# A minibinder against a halobacterial HNH nuclease domain

A glutamate on one of the target's loops stands out at this site: the starting binder approaches it from two different helices and pairs it with arginines. Beside it lies a hydrophobic surface rich in aromatic rings. The target is an HNH nuclease domain-containing protein from Halobacteria, possibly just one domain of it, and the binder has 70 residues.

Target sequence: MYDDQCLLTEFTGSPFVTLSHVVPRAKDLQVAEHPDNVMVLNWLHHQAFDAGLFTFDGDHGLHVHPEFEPETEFFERTLTQRAGEPVQFPNSATVGEAFLDERNGTLDWW

Starting binder: MSLEEKQGILRLELFSFFQKHGVDVSQVDPEEFKRNRDMAEKLWEIVEKNLTPEERERYERILNRLEALQ

Co-folded model of the target and the binder:
Amino acid sequence: MYDDQCLLTEFTGSPFVTLSHVVPRAKDLQVAEHPDNVMVLNWLHHQAFDAGLFTFDGDHGLHVHPEFEPETEFFERTLTQRAGEPVQFPNSATVGEAFLDERNGTLDWW
Amino acid sequence: MSLEEKQGILRLELFSFFQKHGVDVSQVDPEEFKRNRDMAEKLWEIVEKNLTPEERERYERILNRLEALQ
């Protein structure tokens, strides 16, 4: 059970947060529902993660596409200003390194 | 980034103004937003009225970058 706390913002609960799959359901249905393959992100970061704008390394350090130049305080504050810093995952919903490795291999900038 | 990915990210930045200004983004379907110009215009009219001068400058830069990608 996840705590409904967004990883990148102070947002909690519906309607502001969603479950995001590290390895997409369309790619591997057996992996998709693994508890270590899901994380909680607000809707905007969920869409940005699926678009490949940012990811995490195995130590949960935040990585953002090197060519991204944010126009908004929201993405600047939550992504580019935090790039390289570890993100604190809740103990009950820590994403597995193997799932991150699989996802990150699909990014052309990784 | 591909052209389509750059456009998508810029549109997500536009959407962030909804969230900052208290609009319930769980009711916004990204694909419908792209297809339904009337819905997009109504939502942006609400946000635009509440933008600070700095926010309006950033909003207009996003629109200019989207236009330049066409």
């Amino acid at each position: 059970m996840y705590d409904d706390q967004c990883l990148l913002t102070e947002f909690t609960g519906s309607p502001f947060v969603t479950l995001s799959h590290v390895v997409p359901r369309a790619k591997d249905l057996q992996v998709a529902e693994h508890p270590d393959n899901v994380m909680v992100l607000n809707w905007l970061h969920h869409q940005a993660f699926d678009a490949g704008l940012f990811t995490f390394d195995g130590d949960h350090g935040l990585h953002v596409h090197p060519e991204f130049e944010p126009e908004t305080e929201f993405f600047e504050r939550t992504l580019t200003q935090r790039a390289g810093e570890p993100v604190q995952f809740p103990n009950s919903a820590t994403v597995g390194e193997a799932f991150l490795d699989e996802r990150n291999g699909t990014l052309d900038w990784w | 980034m591909s052209l389509e990915e750059k456009q998508g990210i810029l549109r997500l930045e536009l959407f962030s103004f909804f969230q900052k200004h208290g609009v319930d983004v769980s009711q916004v379907d990204p694909e419908e937003f792209k297809r339904n110009r009337d819905m997009a215009e109504k939502l942006w009219e609400i946000v635009e009225k509440n933008l600070t001068p700095e926010e309006r400058e950033r909003y207009e830069r996003i629109l200019n970058r989207l236009e330049a990608l066409q």

Every structure and binding effect here comes from computational prediction, and none is measured. Each variant is made from the working design, the best so far, and compared with it. All mutations are in the binder.

## 1. p.Arg65Val

Binder Arg65, in helix 3, lies against that glutamate, target Glu71, forming a salt bridge with it and a hydrogen bond to the backbone of target Glu69. Replacing it with valine is predicted to weaken binding. The variant has no reliable docked position, plausibly because valine lacks both the charge and the reach to hold this acidic loop.

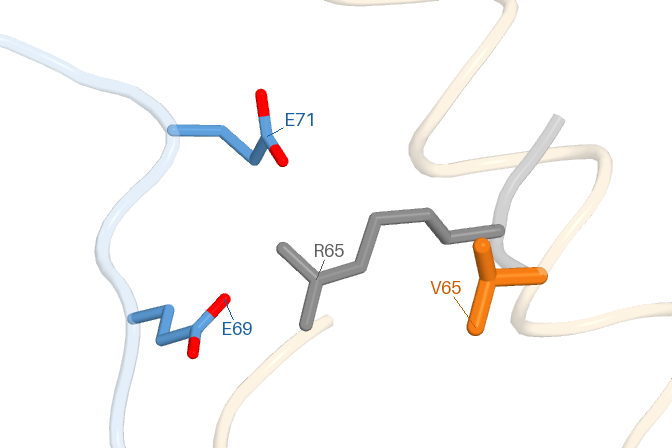
The p.Arg65Val site with target Glu69 and Glu71, showing the old side chain in gray, the new one in orange and target residues in blue. In every panel, a dashed line is a polar contact in that particular model; the discussion ignores those that don't recur across predictions.

## 2. p.Ile9Arg

Ile9, in binder helix 1, rests on target Leu53 and Phe68. Arginine here is disfavored by the calculation, and the binder's placement becomes uncertain. Pressing a charged group into a hydrophobic patch is the likely cost.

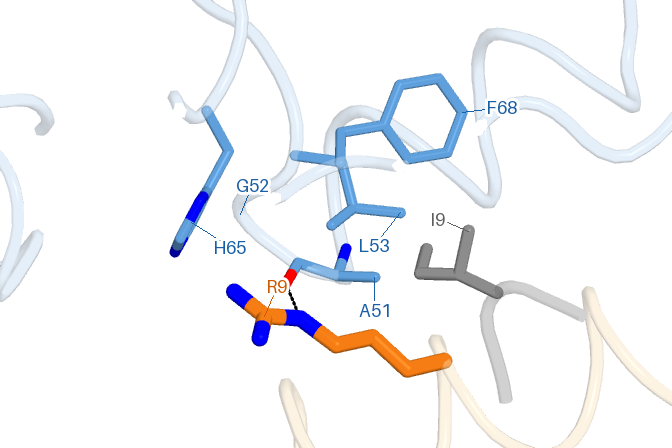
The p.Ile9Arg site near target Leu53, His65 and Phe68.

## 3. p.Ile62Lys

Binder Ile62 sits in helix 3, against target Glu71. A change to lysine is expected to hurt, and no dependable complex emerges. Although lysine could pair with glutamate, binder Arg61 and Arg65 already do so, and the nonpolar bulk of isoleucine may be worth more than another charge.

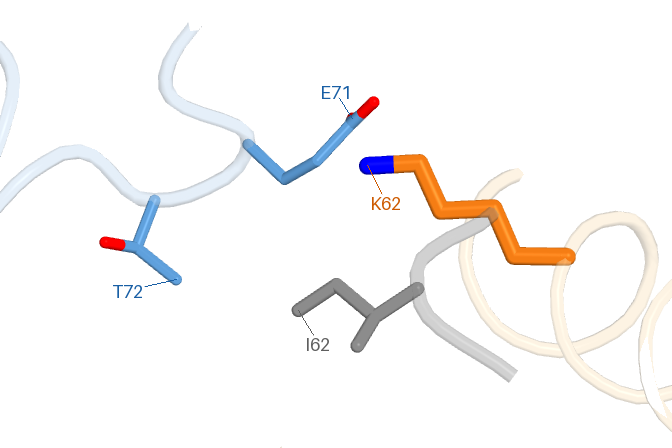
The p.Ile62Lys variant overlaid on the working design's pose, with target Glu71 and Thr72.

## 4. p.Met1Val

The binder's N-terminal Met1 leans on target His65. With valine in its place, the calculation predicts weaker binding and cannot settle on an arrangement. The short, branched side chain may fail to span a gap that flexible methionine can cross.

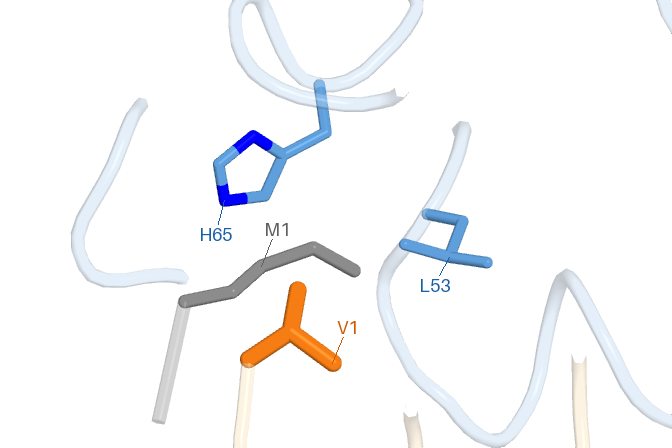
The p.Met1Val site with target Leu53 and His65.

## 5. p.Leu10Thr

Leu10, in binder helix 1, only grazes target Glu71. Threonine is disfavored by the calculation, leaving the docking in doubt. So marginal a contact does not explain the result, though threonine's poorer fit to helices may contribute. The starting sequence remains the working design.

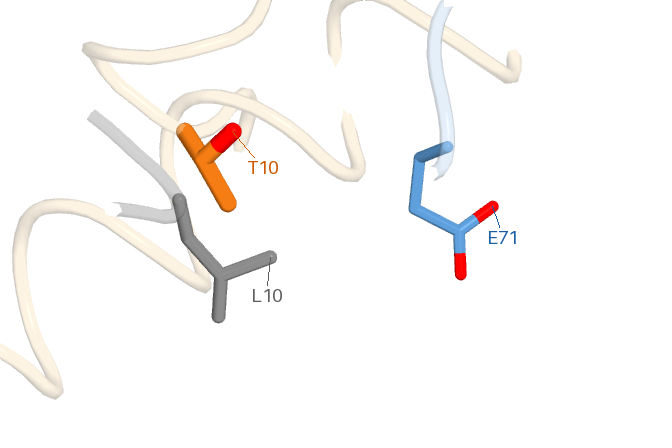
The p.Leu10Thr variant overlaid on the working design's pose, with target Glu71.

## 6. p.Gly8Arg

Binder Gly8, in helix 1, has no consistent contact with the target. Arginine at this position is predicted to strengthen binding greatly, and the variant becomes the working design.

Arg8 lies against target Ala51, while binder Met1 gains contact with target Phe68 and a backbone hydrogen bond to target Glu67. The long side chain probably fills space that glycine leaves empty. Replacing glycine may also steady the helix and help seat the N-terminus.

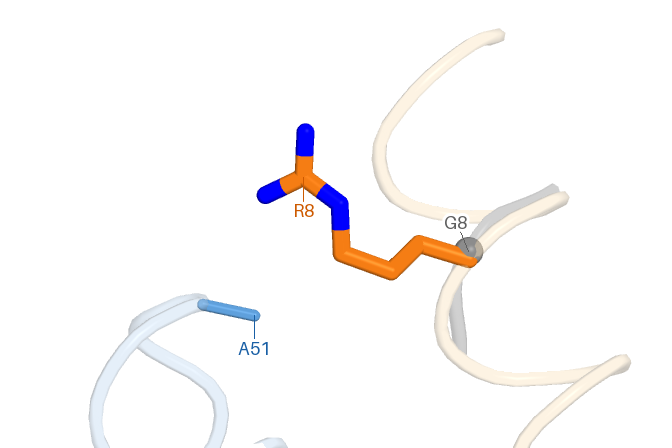
The p.Gly8Arg site with target Ala51.

## 7. p.Glu54Lys

This mutation reverses the charge of binder Glu54, a helix 3 residue with no lasting hold on the target. Predicted binding is essentially unchanged, so the working design keeps glutamate. Lysine also stays clear of the target, and a new contact between binder Asp24 and target Pro15 brings no evident benefit.

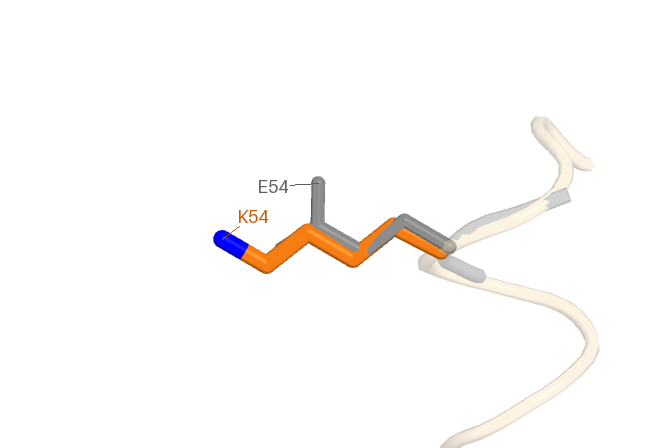
The p.Glu54Lys site, with no target residue close enough to draw.

## 8. p.Lys42Arg

Lys42, in binder helix 2, does not regularly meet the target. The calculation is indifferent to arginine here, and the mutation is not carried forward. Arginine finds no partner either, as might be expected of a conservative swap outside the interface.

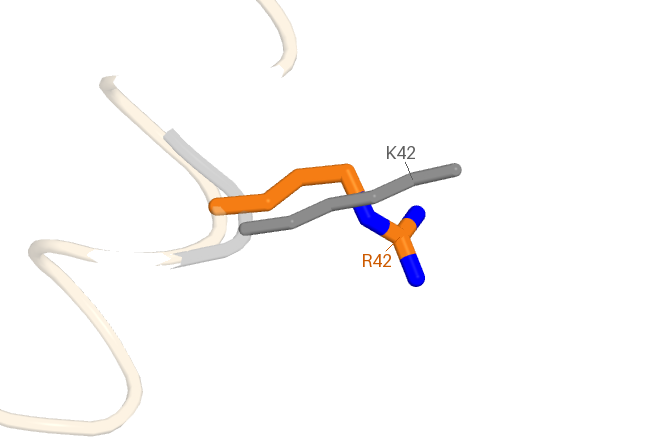
The p.Lys42Arg site, with no target residue close enough to draw.

## 9. p.Leu12Gly

Binder Leu12, in helix 1, nestles among target Gln47, Ala48 and Phe75. Cutting it back to glycine is expected to hurt badly. No trustworthy binding geometry remains, probably because the mutation both empties a central hydrophobic contact and loosens the helix.

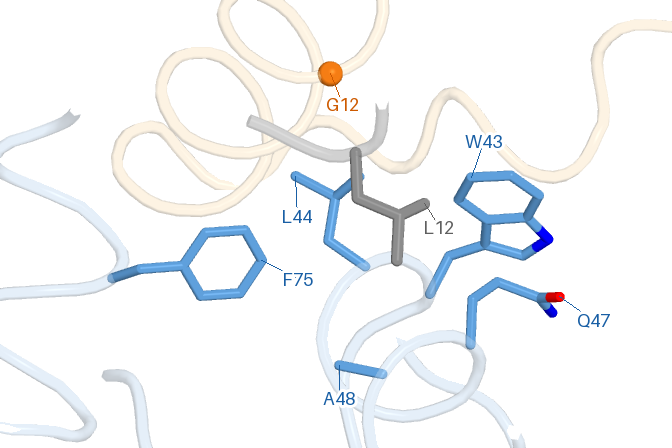
The p.Leu12Gly variant overlaid on the working design's pose, with target Trp43, Leu44, Gln47, Ala48 and Phe75.

## 10. p.Glu5Arg

Glu5, early in binder helix 1, just brushes target Ala51. Switching it to arginine is favored by the calculation, and the working design takes it on alongside Arg8.

Arg5 donates a hydrogen bond to the backbone of target Ala51 and forms a salt bridge with target Asp108, which would tend to repel the original glutamate. That charge match is the likely source of the gain. Elsewhere, binder Ile9 reaches target Ala48, binder Asp24 meets target Pro15, and binder Arg58 pairs with target Glu71.

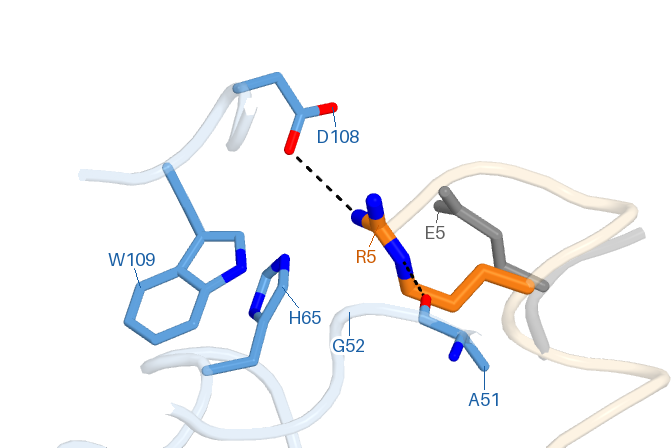
The p.Glu5Arg site with target Ala51, His65, Asp108 and Trp109.

## 11. p.Glu13Arg

Binder Glu13, in helix 1, fits against target Phe68, Pro70, Glu71, Thr72 and Phe75. It accepts hydrogen bonds from the backbone of Glu71 and Thr72 and also bonds to the Thr72 side chain. Arginine is predicted to weaken binding sharply, and the binder loses its well-defined position.

Despite the loop's acidic side chains, this spot appears to need an acceptor for backbone NH groups. A carboxylate serves that role, whereas arginine is a donor.

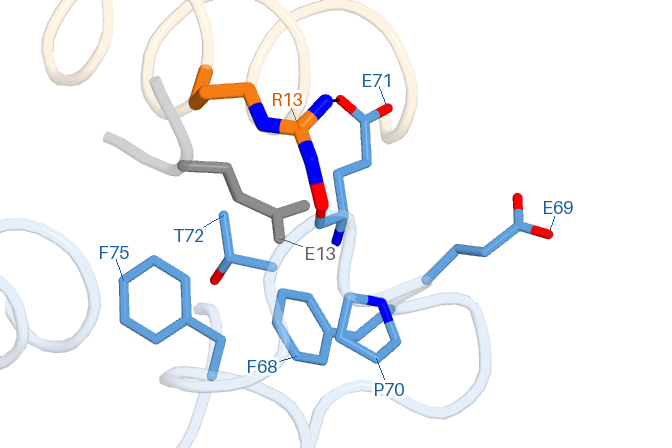
The p.Glu13Arg site with the target segment from Phe68 to Thr72, plus Phe75.

## 12. p.Leu12Thr

This variant puts threonine in place of binder Leu12, which contacts target Gln47, Ala48 and Phe75. The calculation strongly disfavors it.

Thr12 keeps Gln47 and Phe75 but trades Ala48 for target Leu44. Binder Met1 lets go of target Glu67 and Phe68, and binder Arg5 touches target Ala51 without its former hydrogen bond. Binder Arg8 gains a hydrogen bond to target Gln47 and a salt bridge with target Asp50, which evidently do not compensate. Together with the glycine result, this suggests that position 12 needs a sizable, helix-friendly hydrophobic residue.

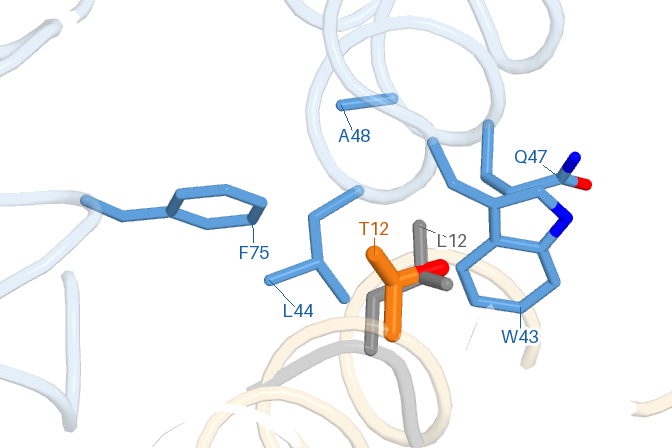
The p.Leu12Thr site with target Trp43, Leu44, Gln47, Ala48 and Phe75.

## 13. p.Ser26Ile

In the working design, Ser26 in the loop after binder helix 1 touches target Trp43. Isoleucine is expected to hurt considerably, and no convincing complex is found. The contacts offer no clear reason, since a hydrophobic group might seem to suit tryptophan. The loop may simply not accommodate a bulky, branched residue here.

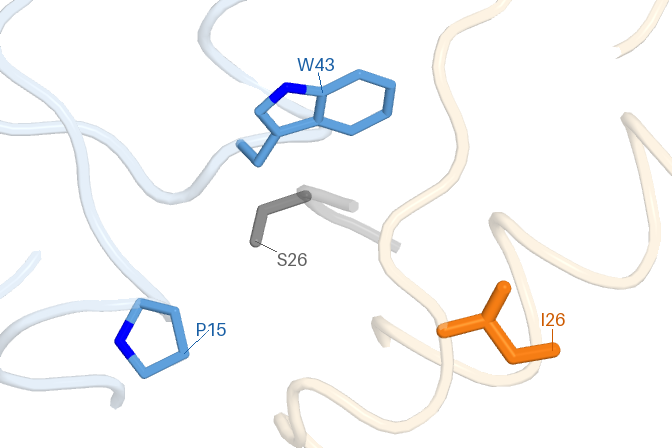
The p.Ser26Ile variant overlaid on the working design's pose, with target Pro15 and Trp43.

## 14. p.Val25Pro

Val25, in the same binder loop, contacts target Trp43 and Leu44. Proline is predicted to strengthen binding and joins the working design.

Pro25 keeps the same partners, while binder Gln19 gains contacts with target Phe16 and Phe74 and a hydrogen bond to target Asn42. Proline's ring restricts the backbone, so it may hold the loop in a shape that seats the end of helix 1 better.

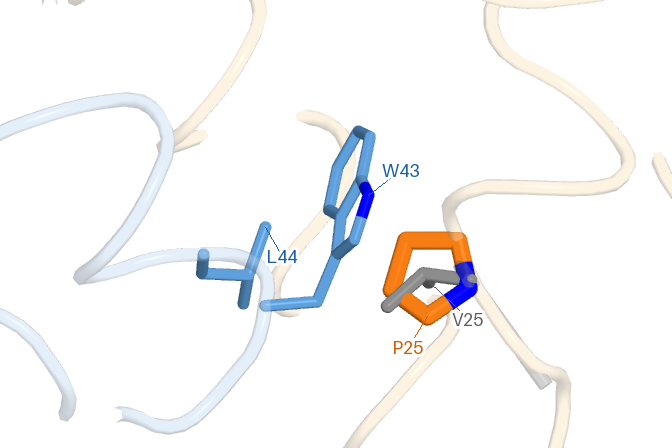
The p.Val25Pro site with target Trp43 and Leu44.

## 15. p.Gln19Val

Binder Gln19, late in helix 1, lies among target Phe11, Phe16, Leu44 and Phe74 and hydrogen-bonds to target Asn42. Valine here is heavily disfavored by the calculation.

Val19 retains only Phe11 and Leu44, and binder Arg58 no longer rests against target Glu71. Even in these hydrophobic surroundings, glutamine's length and amide tip seem to matter, since valine can neither reach the other rings nor bond to Asn42.

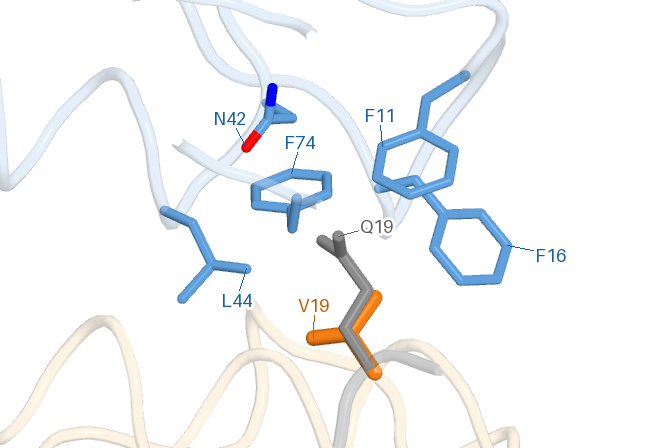
The p.Gln19Val site with target Phe11, Phe16, Asn42, Leu44 and Phe74.

## 16. p.Arg8Val

Binder Arg8, which rests on target Ala51, becomes valine. The mutation is expected to hurt, so arginine stays.

Val8 hardly reaches Ala51. Contacts also lapse between binder Gln19 and target Phe74 and between binder Asp29 and target Trp43, and binder Arg58 loses its hydrogen bond to the target Glu71 backbone. Both glycine and valine are shorter than arginine and less suited to a helix, so either property could explain the preference.

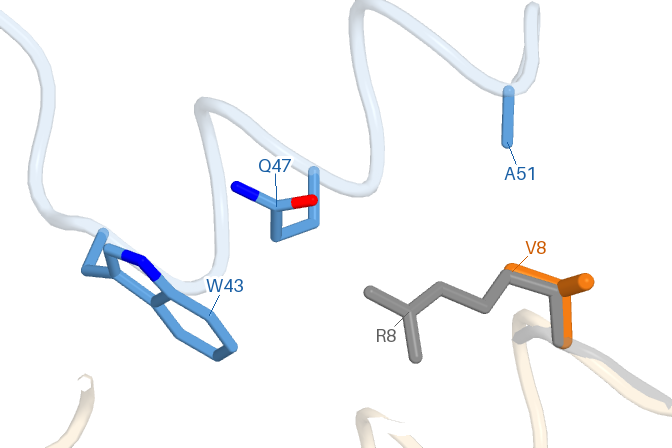
The p.Arg8Val site with target Trp43, Gln47 and Ala51.

## The final design

The best design is variant 14, carrying p.Glu5Arg/p.Gly8Arg/p.Val25Pro. It is predicted to bind far better than the starting sequence, with a confidently modelled interface.

Final binder: MSLERKQRILRLELFSFFQKHGVDPSQVDPEEFKRNRDMAEKLWEIVEKNLTPEERERYERILNRLEALQ

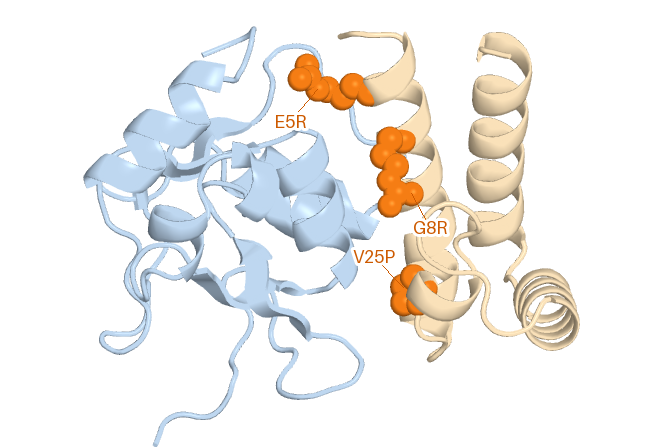
The whole final complex, with the target in pale blue, the binder in pale orange and the side chains that differ from the start as orange spheres.

## What this target wants from a binder

The predictions favor an interface built on binder helix 1. Hydrophobic Ile9 and Leu12 cover the surface formed by target Ala48, Leu53, Phe68 and Phe75. Binder Glu13 supplies an acceptor for the backbone of target Glu71 and Thr72, and binder Gln19 offers a long, polar-tipped side chain that passes aromatic rings to reach target Asn42.

Around that core, the calculations favor arginine at binder position 5 for target Asp108, and a long, helix-friendly residue at position 8 for target Ala51. In helix 3, Arg58, Arg61 and Arg65 pair with target Glu71, with nonpolar Ile62 alongside. The binder loop facing target Trp43 does best with proline at 25 and serine retained at 26.

The changes predicted to cost most are shrinking binder position 12, shortening 19, reversing the charge at 13 and putting a bulky branched residue at 26. Positive charge at 9 or 62, valine at 1, 8 or 65, and threonine at 10 are also disfavored. The swaps at 42 and 54, away from the target, make no appreciable predicted difference.